The target is the ribosomal processing cysteine protease Prp from Eubacteriales.

Target sequence: MIIVEIYRNKMNDIEKFVIRGHSGYARAGSDIVCAAVSSVSQAAVLGLTEVLGLKIGLKIEEDSGFKGSGPYLECILPSDLDSNFREKANILLQTMFLTIKSIEEQYSEYVQILEQEV

Starting nanobody, numbered sequentially along the chain: QVQLVESGGGLVQAGGSLRLSCAASGFTSPISFGYWYRQAPGKEREWVAAITFSDGSTRYADSVKGRFTISRDNAKNTVYLQMNSLKPEDTAVYYCNVVTEVTRRRFDDYWGQGTQVTVSA

Predicted complex (target, then binder):
Amino acid sequence: MIIVEIYRNKMNDIEKFVIRGHSGYARAGSDIVCAAVSSVSQAAVLGLTEVLGLKIGLKIEEDSGFKGSGPYLECILPSDLDSNFREKANILLQTMFLTIKSIEEQYSEYVQILEQEV
Amino acid sequence: QVQLVESGGGLVQAGGSLRLSCAASGFTSPISFGYWYRQAPGKEREWVAAITFSDGSTRYADSVKGRFTISRDNAKNTVYLQMNSLKPEDTAVYYCNVVTEVTRRRFDDYWGQGTQVTVSA
């Protein structure tokens, strides 16, 4: 199961996301569900870092947590983002979210999205 | 120091019920997400259920949907798993996992030690 944790502010903007675990669809290298989620999330990270030039909080671990709980990716936006950069970041992050949600709808046995207001 | 204490595991016949508890102590921060995972011998750990503490919304693995219920008690910082209509396939070590909001920008992840559930035919 891939768990996607989405953290939204009171304006419903995405402030942070975490992607963790293995889909269990197939072995590494043949897992199209894992590859799809990874590609979309990496595209969002590159958009934030390389296209917008933002200094994001980024944590990547191959085997996170207790007893091999699987890979872990965490991305958090800067706390002092002005409205122009906030708007552009929202496009990237909302596009990522909607794409992962479409994957969840087709592969609900392998992907689940949870959302928390912060 | 933060601790997660799991309880309620044991041996039960097929068709029976168990209630797991995961009590969180030493927390100075609210829980955001509560999870149950399980691991059968020789298998990878699998996700079972999730609960969002703020609104109580729940998610379940297809294999347990309709039989298991995750719940929480915000006042006690406790996560529960009610397991009904248990099957031999539910035999596993069950792990509690919680995510806490330390700050708006920092969240910590904690795991319990696991509790054994054994379902006999």

All structures and outcomes here are computed predictions, and none has been confirmed by experiment.

## Trial 1: Adjacent CDR3 arginines

The verdict on R104V+R105I was a severely impaired binder by prediction. Binder R104 had hydrogen-bonded to the backbone of target V118, while binder R105 lay against target I76, P78 and S79 and bonded to the L77 backbone. Neither aliphatic replacement can make a side-chain hydrogen bond, but the variant could not be placed reliably, so the cause remained uncertain.

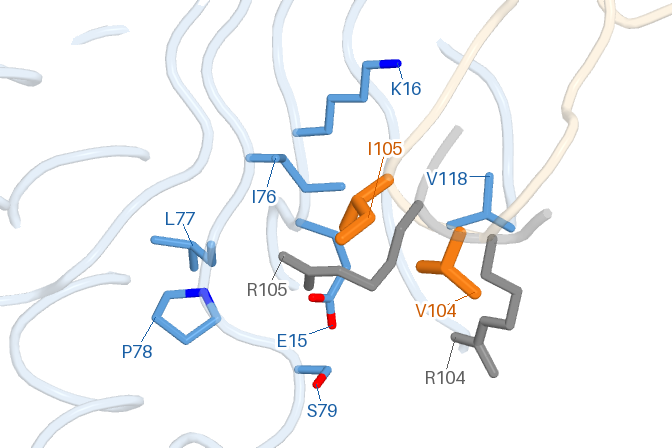
R104V+R105I overlaid on the incumbent's pose near target I76, L77 and V118, with old side chains gray, new ones orange and target residues blue. Throughout, dashed lines are the polar contacts of just the one model drawn; the description keeps to bonds found in a majority of the models.

## Trial 2: Positions 99 and 107

With V99W+F107K, predicted affinity fell far below the incumbent's. In CDR3, V99 had only grazed target E5, Y7 and R20, and binder F107 had rested on target Y7, K16 and V118. No trustworthy pose emerged. The tryptophan's bulk and a positive charge beside target K16 were both plausible liabilities.

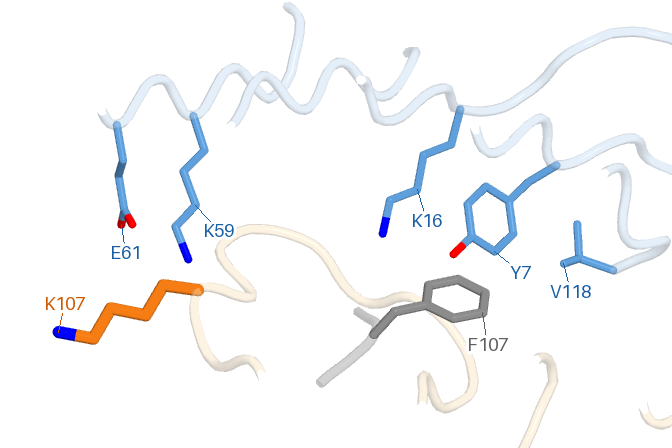
F107K overlaid on the incumbent's pose, near target Y7, K16 and V118.

## Trial 3: Neighbours in CDR1

Under S32R+F33Y, the modelled interaction was strongly disfavoured. Binder S32 had touched target Q116, and binder F33 had spanned target E5, Y7 and L114 through Q116. A long cation or an added ring hydroxyl might disturb that fit against the strands, though there was no dependable new pose to inspect.

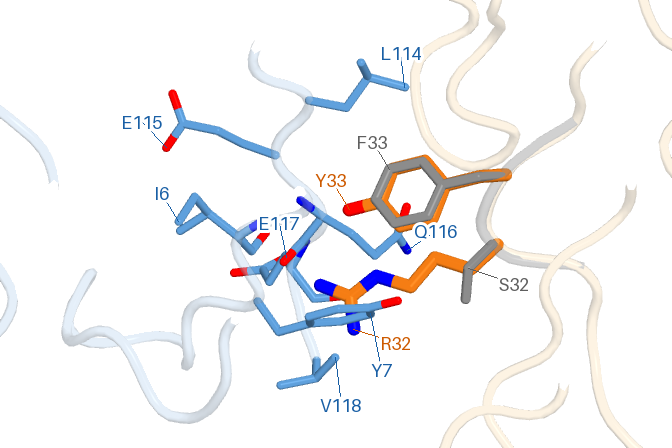
S32R+F33Y overlaid on the incumbent's pose, near target Y7 and L114 through V118.

## Trial 4: Positions 35 and 59

Introducing Y35K+R59T greatly impaired predicted binding and left the pose unresolved. Y35 in CDR1 had contacted target I3, R20 and L114 and hydrogen-bonded to E5. R59 in CDR2 had formed a salt bridge with target E104 and bonded to the I113 backbone. Lysine lacks the tyrosine's flat face and threonine the arginine's reach and charge, so either could have been costly.

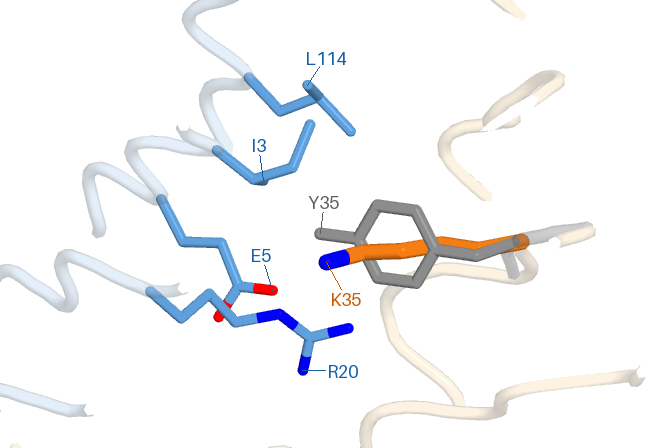
Y35K overlaid on the incumbent's pose, among target I3, E5, R20 and L114.

## Trial 5: CDR2 and position 104

After A50L+T52F+R104Y, computed binding deteriorated sharply. Binder A50 had sat against target L114, with binder T52 just brushing the same strand. Larger residues may have crowded this close approach, and the arginine that bonded to target V118 was also gone. No reliable pose was available to distinguish these possibilities.

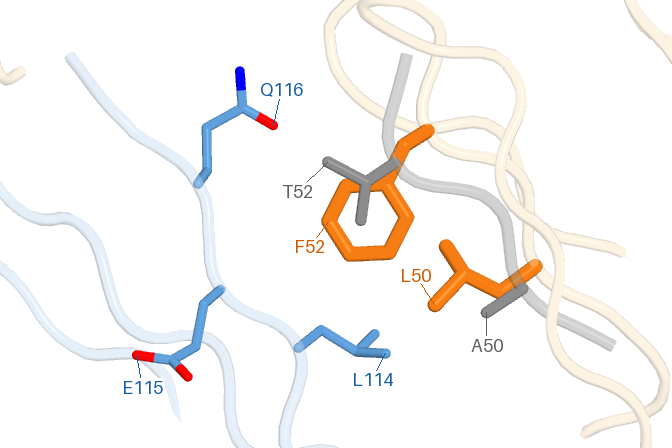
A50L and T52F beside target L114, E115 and Q116.

## Trial 6: Two arginines and a ring

The thing to know about R59G+R105I+F107Y is that it weakened the predicted interaction drastically, leaving no credible pose. Glycine removed the side chain that had held target E104 and I113, while the CDR3 changes altered residues lying on target I76 and Y7. Their individual costs could not be separated.

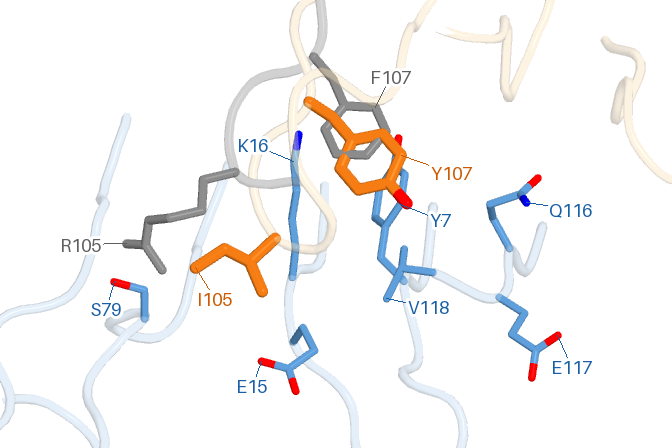
R105I and F107Y with target Y7, K16, S79 and V118.

## Trial 7: Positions 29 and 107

For S29N+F107T, the predicted verdict was an improved binder, and it became the incumbent. Binder position 29 made no lasting contact before or after. Threonine at 107 exchanged the ring's packing for backbone and side-chain hydrogen bonds to target E74.

Elsewhere in CDR3, E101 gained contact with target Y7 and a salt bridge to K16, binder R104 paired with target E15, and binder R105 left target I76 through P78. The smaller residue probably let the loop resettle, although S29N was never tested separately.

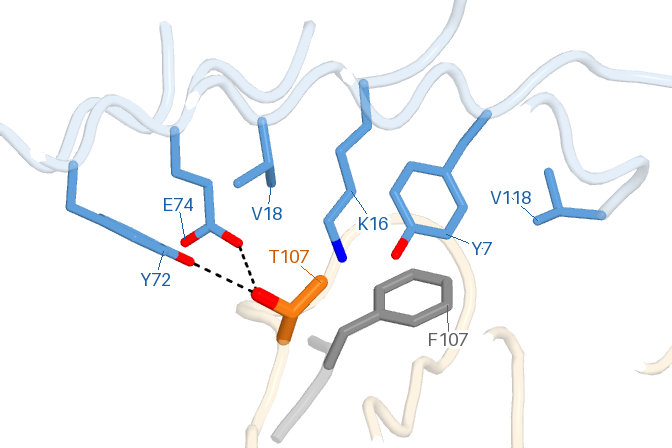
F107T among target Y7, K16, Y72 and E74.

## Trial 8: Positions 35 and 106

Expected affinity for Y35V+R106D declined steeply from the new incumbent's, and the binder could not be positioned with confidence. Valine cannot reproduce the tyrosine's hydrogen bond to target E5. Binder R106 had lain against target K59 and E74, so an aspartate there might also have been repelled by the glutamate.

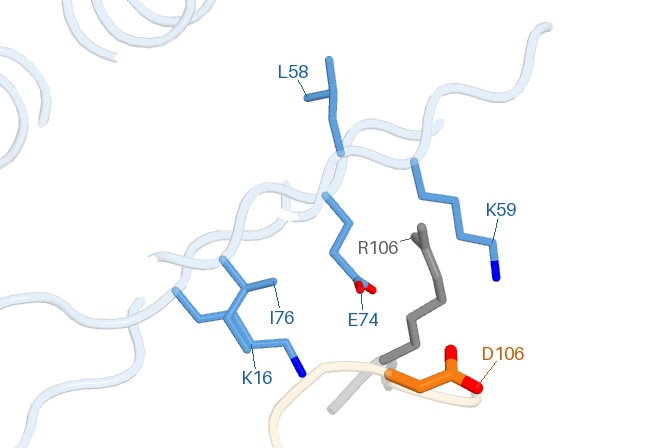
R106D near target K59, E74 and I76.

## Trial 9: Two glutamines and a glutamate

Under S32Q+V102Q+T107E, interaction with the target was predicted to be disfavoured. Binder Q32 added a hydrogen bond to target Y7, while binder Q102 found no stable partner. Glutamate at 107 lost the bonds to target E74 and lay on Y72 instead, perhaps avoiding a like charge. The pose shifted, and binder R104 lost its salt bridge to target E15.

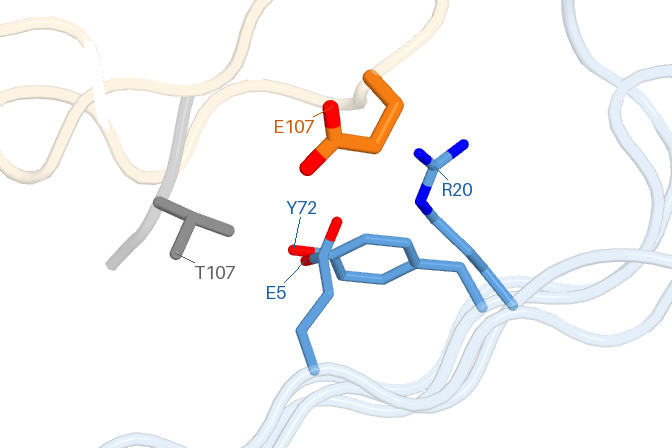
T107E near target E5, R20 and Y72, with the incumbent overlaid on the new pose.

## Trial 10: Two CDR3 charges

Introducing E101Y+R105S had essentially no effect on predicted binding, so the incumbent stayed. The tyrosine kept contact with target Y7 and V118 but lost the K16 salt bridge, and the serine gave up a backbone bond to target K16. Binder residues 106 and 107 released target E74. A new backbone bond from binder S54 to target Q116 may have compensated, but the contacts did not fully explain the tie.

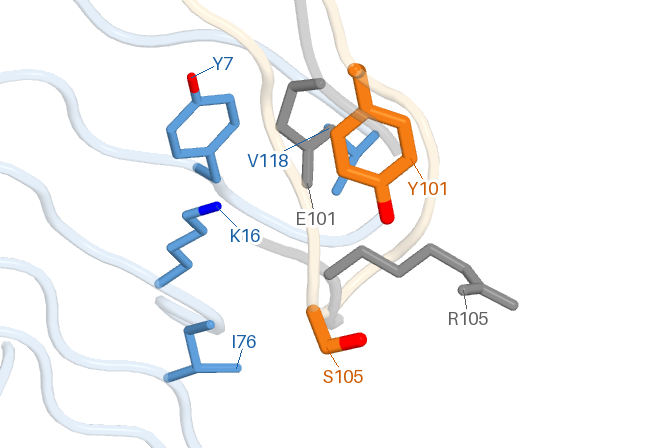
E101Y+R105S with target Y7, K16, I76 and V118.

## Trial 11: Aromatics in CDR3

After V99W+R106Y, modelled binding deteriorated greatly. The tryptophan reached target E5, V18, R20 and Y72, well beyond the valine's glancing contacts. The tyrosine kept the arginine's partners, added target G57, L58 and I76, and bonded to the L58 backbone. These richer contacts did not explain the decline; strain or burial of charged groups might.

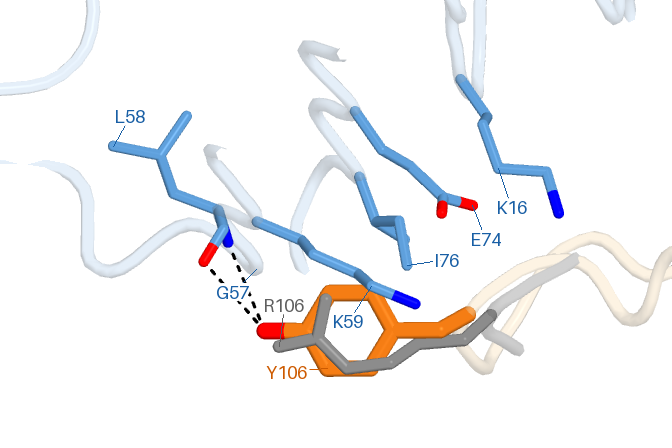
R106Y against target G57, L58, K59, E74 and I76.

## Trial 12: Aliphatics in CDR3

The main point about R105L+R106I is that it strengthened the predicted interaction, and both changes were carried forward. Binder L105 kept the backbone bond to target K16 and nestled against Y7, E15, K16, I76 and V118. Binder I106 gave up target K59 and E74 and only skimmed I76.

Binder S54 gained a backbone bond to target Q116, while binder E101 lost its salt bridge. Leucine plausibly suited the nonpolar surface here, though shedding positive charge near the target's lysines may also have helped.

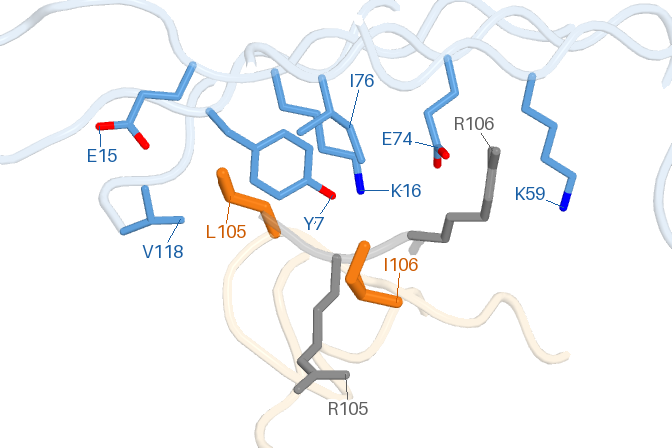
R105L+R106I among target Y7, E15, K16, I76 and V118.

## Trial 13: CDR2 and position 105

The computed verdict on T52R+R59I+L105A was a much poorer binder. Binder R52 gained a hydrogen bond to the backbone of target E115, but binder I59 lost the one to target I113, and alanine scarcely reached the patch leucine had covered. The pose moved, separating binder W47 from target Q112 and binder A50 from target L114. The disruption thus seemed to spread beyond the changed sites.

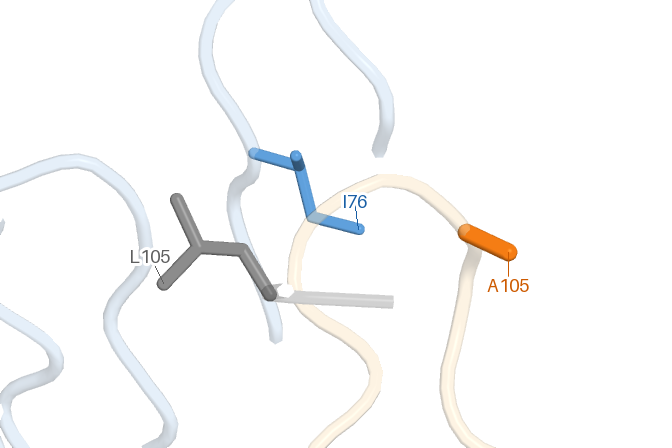
L105A beside target I76, with the incumbent overlaid on the new pose.

## Trial 14: CDR2 and position 107

With A50P+S54E+T107S, predicted affinity dropped far below the incumbent's, and no convincing pose remained. Binder A50 had touched target L114, binder S54 had bonded to target Q116, and binder T107 by now lay on target Y7 and bonded to K16. Proline may have distorted the binder's strand, or the new glutamate may have been unwelcome near target E115 and E117.

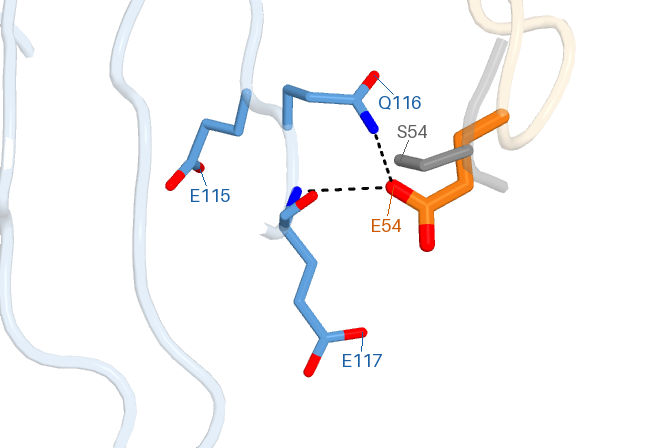
S54E near target E115, Q116 and E117.

## Trial 15: Positions 32, 100 and 101

Under S32N+T100V+E101P, the modelled interaction was favoured, making this the incumbent. Binder N32 touched target Q116 as serine had, and neither V100 nor P101 in CDR3 held a steady contact. Binder R104 gained packing with target V118, and framework W111 with target S69, while binder S54 lost its bonds to target Q116 and binder L105 its packing with target K16. That exchange offered no clear explanation. Valine and proline may have stiffened CDR3 in a useful shape.

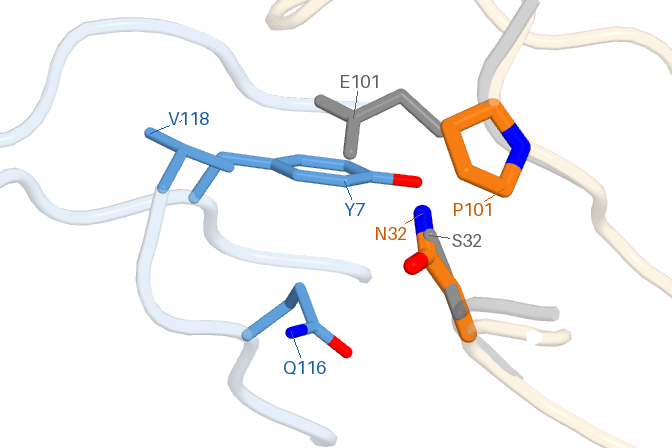
S32N and E101P with target Y7, Q116 and V118.

## Trial 16: Two reversions

Introducing N32S+L105R severely impaired predicted binding. Serine still touched target Q116, but arginine lost the leucine's packing against target E15, I76 and V118 and its backbone bond to K16. Binder R104 also lost its salt bridge to target E15. The contacts pointed to position 105 as the likelier cause, although neither reversion was tried alone.

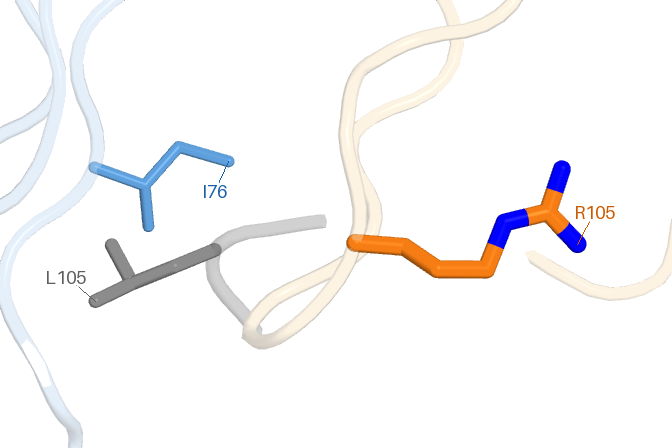
L105R beside target I76, with the incumbent overlaid on the new pose.

## Trial 17: Two aspartates and a serine

After N32D+Y35D+N97S, expected binding deteriorated heavily, with no reliable placement of the binder. Y35D removed the ring from target I3 and L114 and would put a carboxylate near E5, a likely repulsion. The shorter serine may also have forfeited the hydrogen bond from binder N97 to target R20.

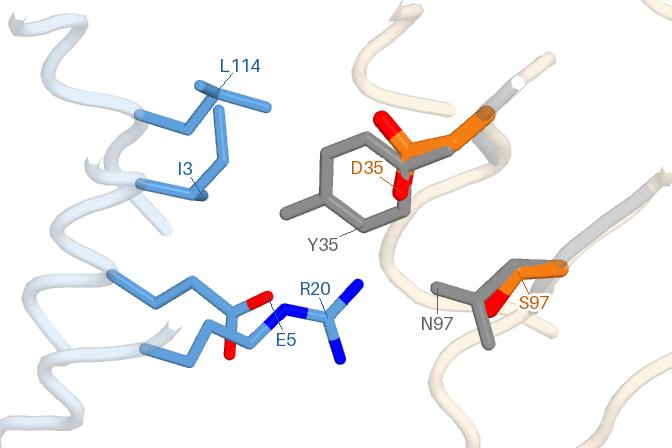
Y35D and N97S overlaid on the incumbent's pose, near target I3, E5, R20 and L114.

## Trial 18: Positions 33 and 109

What matters about F33Y+D109I is that it weakened the predicted interaction. Tyrosine kept most of the phenylalanine's contacts, losing target E115 but bonding to the I6 backbone. Isoleucine in CDR3 traded a salt bridge with target R20 for contact with Y72, and binder L105 slipped off target V118. The new contacts apparently did not repay the losses.

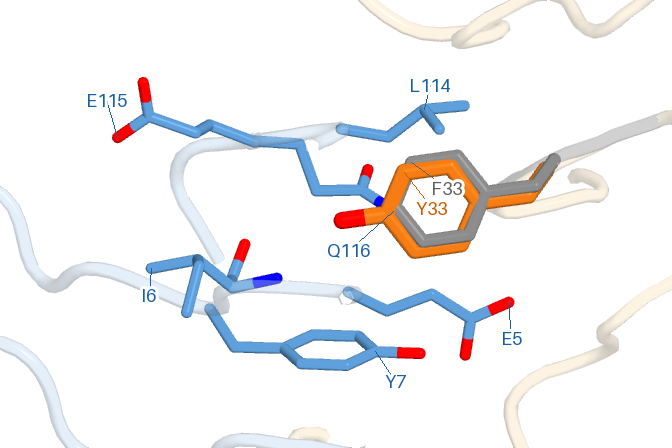
F33Y among target E5, I6, Y7, L114 and Q116.

## Trial 19: Positions 32 and 33

For N32E+F33Y, the predicted verdict was a greatly impaired binder. Glutamate still touched target Q116, and tyrosine again bonded to the backbone of target I6, but binder R104 lost contact with target V118 and binder T107 with target Y7. Negative charge near the target's acidic C-terminal stretch, or the cost of burying a hydroxyl, could have contributed.

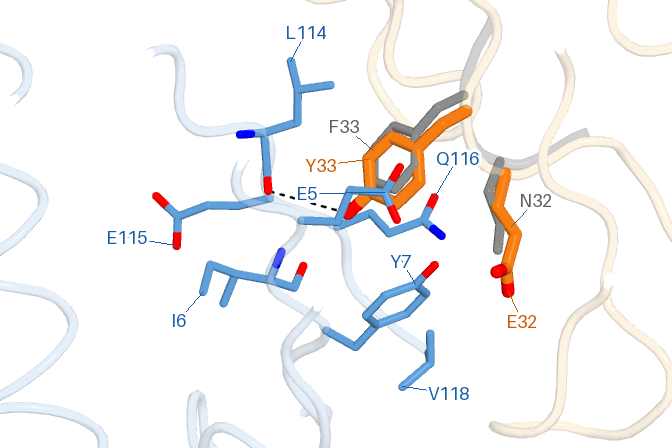
N32E+F33Y near target I6, Y7, E115 and Q116.

## What this target wants

The best design came from trial 15 and carried S29N+S32N+T100V+E101P+R105L+R106I+F107T. It was predicted to bind far better than the start, with a confidently modelled interface.

Final sequence: QVQLVESGGGLVQAGGSLRLSCAASGFTNPINFGYWYRQAPGKEREWVAAITFSDGSTRYADSVKGRFTISRDNAKNTVYLQMNSLKPEDTAVYYCNVVVPVTRLITDDYWGQGTQVTVSA

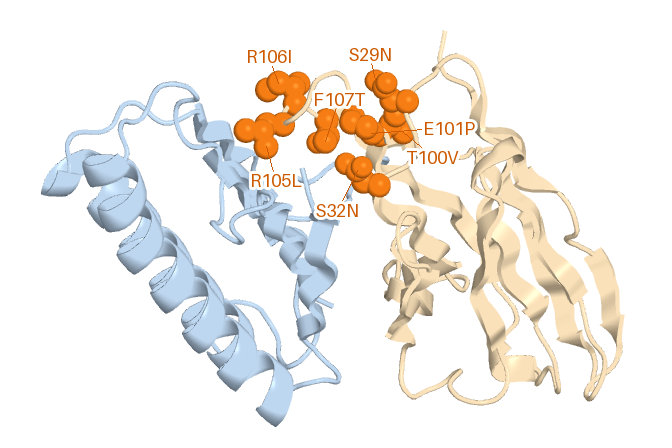
The final complex, with the target pale blue, the binder pale orange and side chains that differ from the start as orange spheres.

The predictions favour an aromatic core against the target's strands: binder F33 on target Y7 and L114, binder Y35 on target I3 with its hydroxyl reaching E5, and framework W47 on target M1, I3 and Q112. Beside these, they favour keeping binder A50 small. The polar anchors to retain are binder R59 with target E104 and I113, binder N97 and D109 with target R20, and binder R104 with target E15.

In CDR3, they favour leucine at 105 against target I76 and V118, a compact threonine at 107 beside target Y7 and K16, and possibly shape-restricting residues at 100 and 101. Every change came with others, so these individual preferences remain inferences.

The predictions argue against tryptophan at binder position 99, tyrosine at 33, a charge at 32, losing the ring at 35 or the arginine at 59, and replacing L105 with alanine or arginine. Extra contacts alone were a poor guide, since several variants gained packing or hydrogen bonds and were still predicted to bind less well.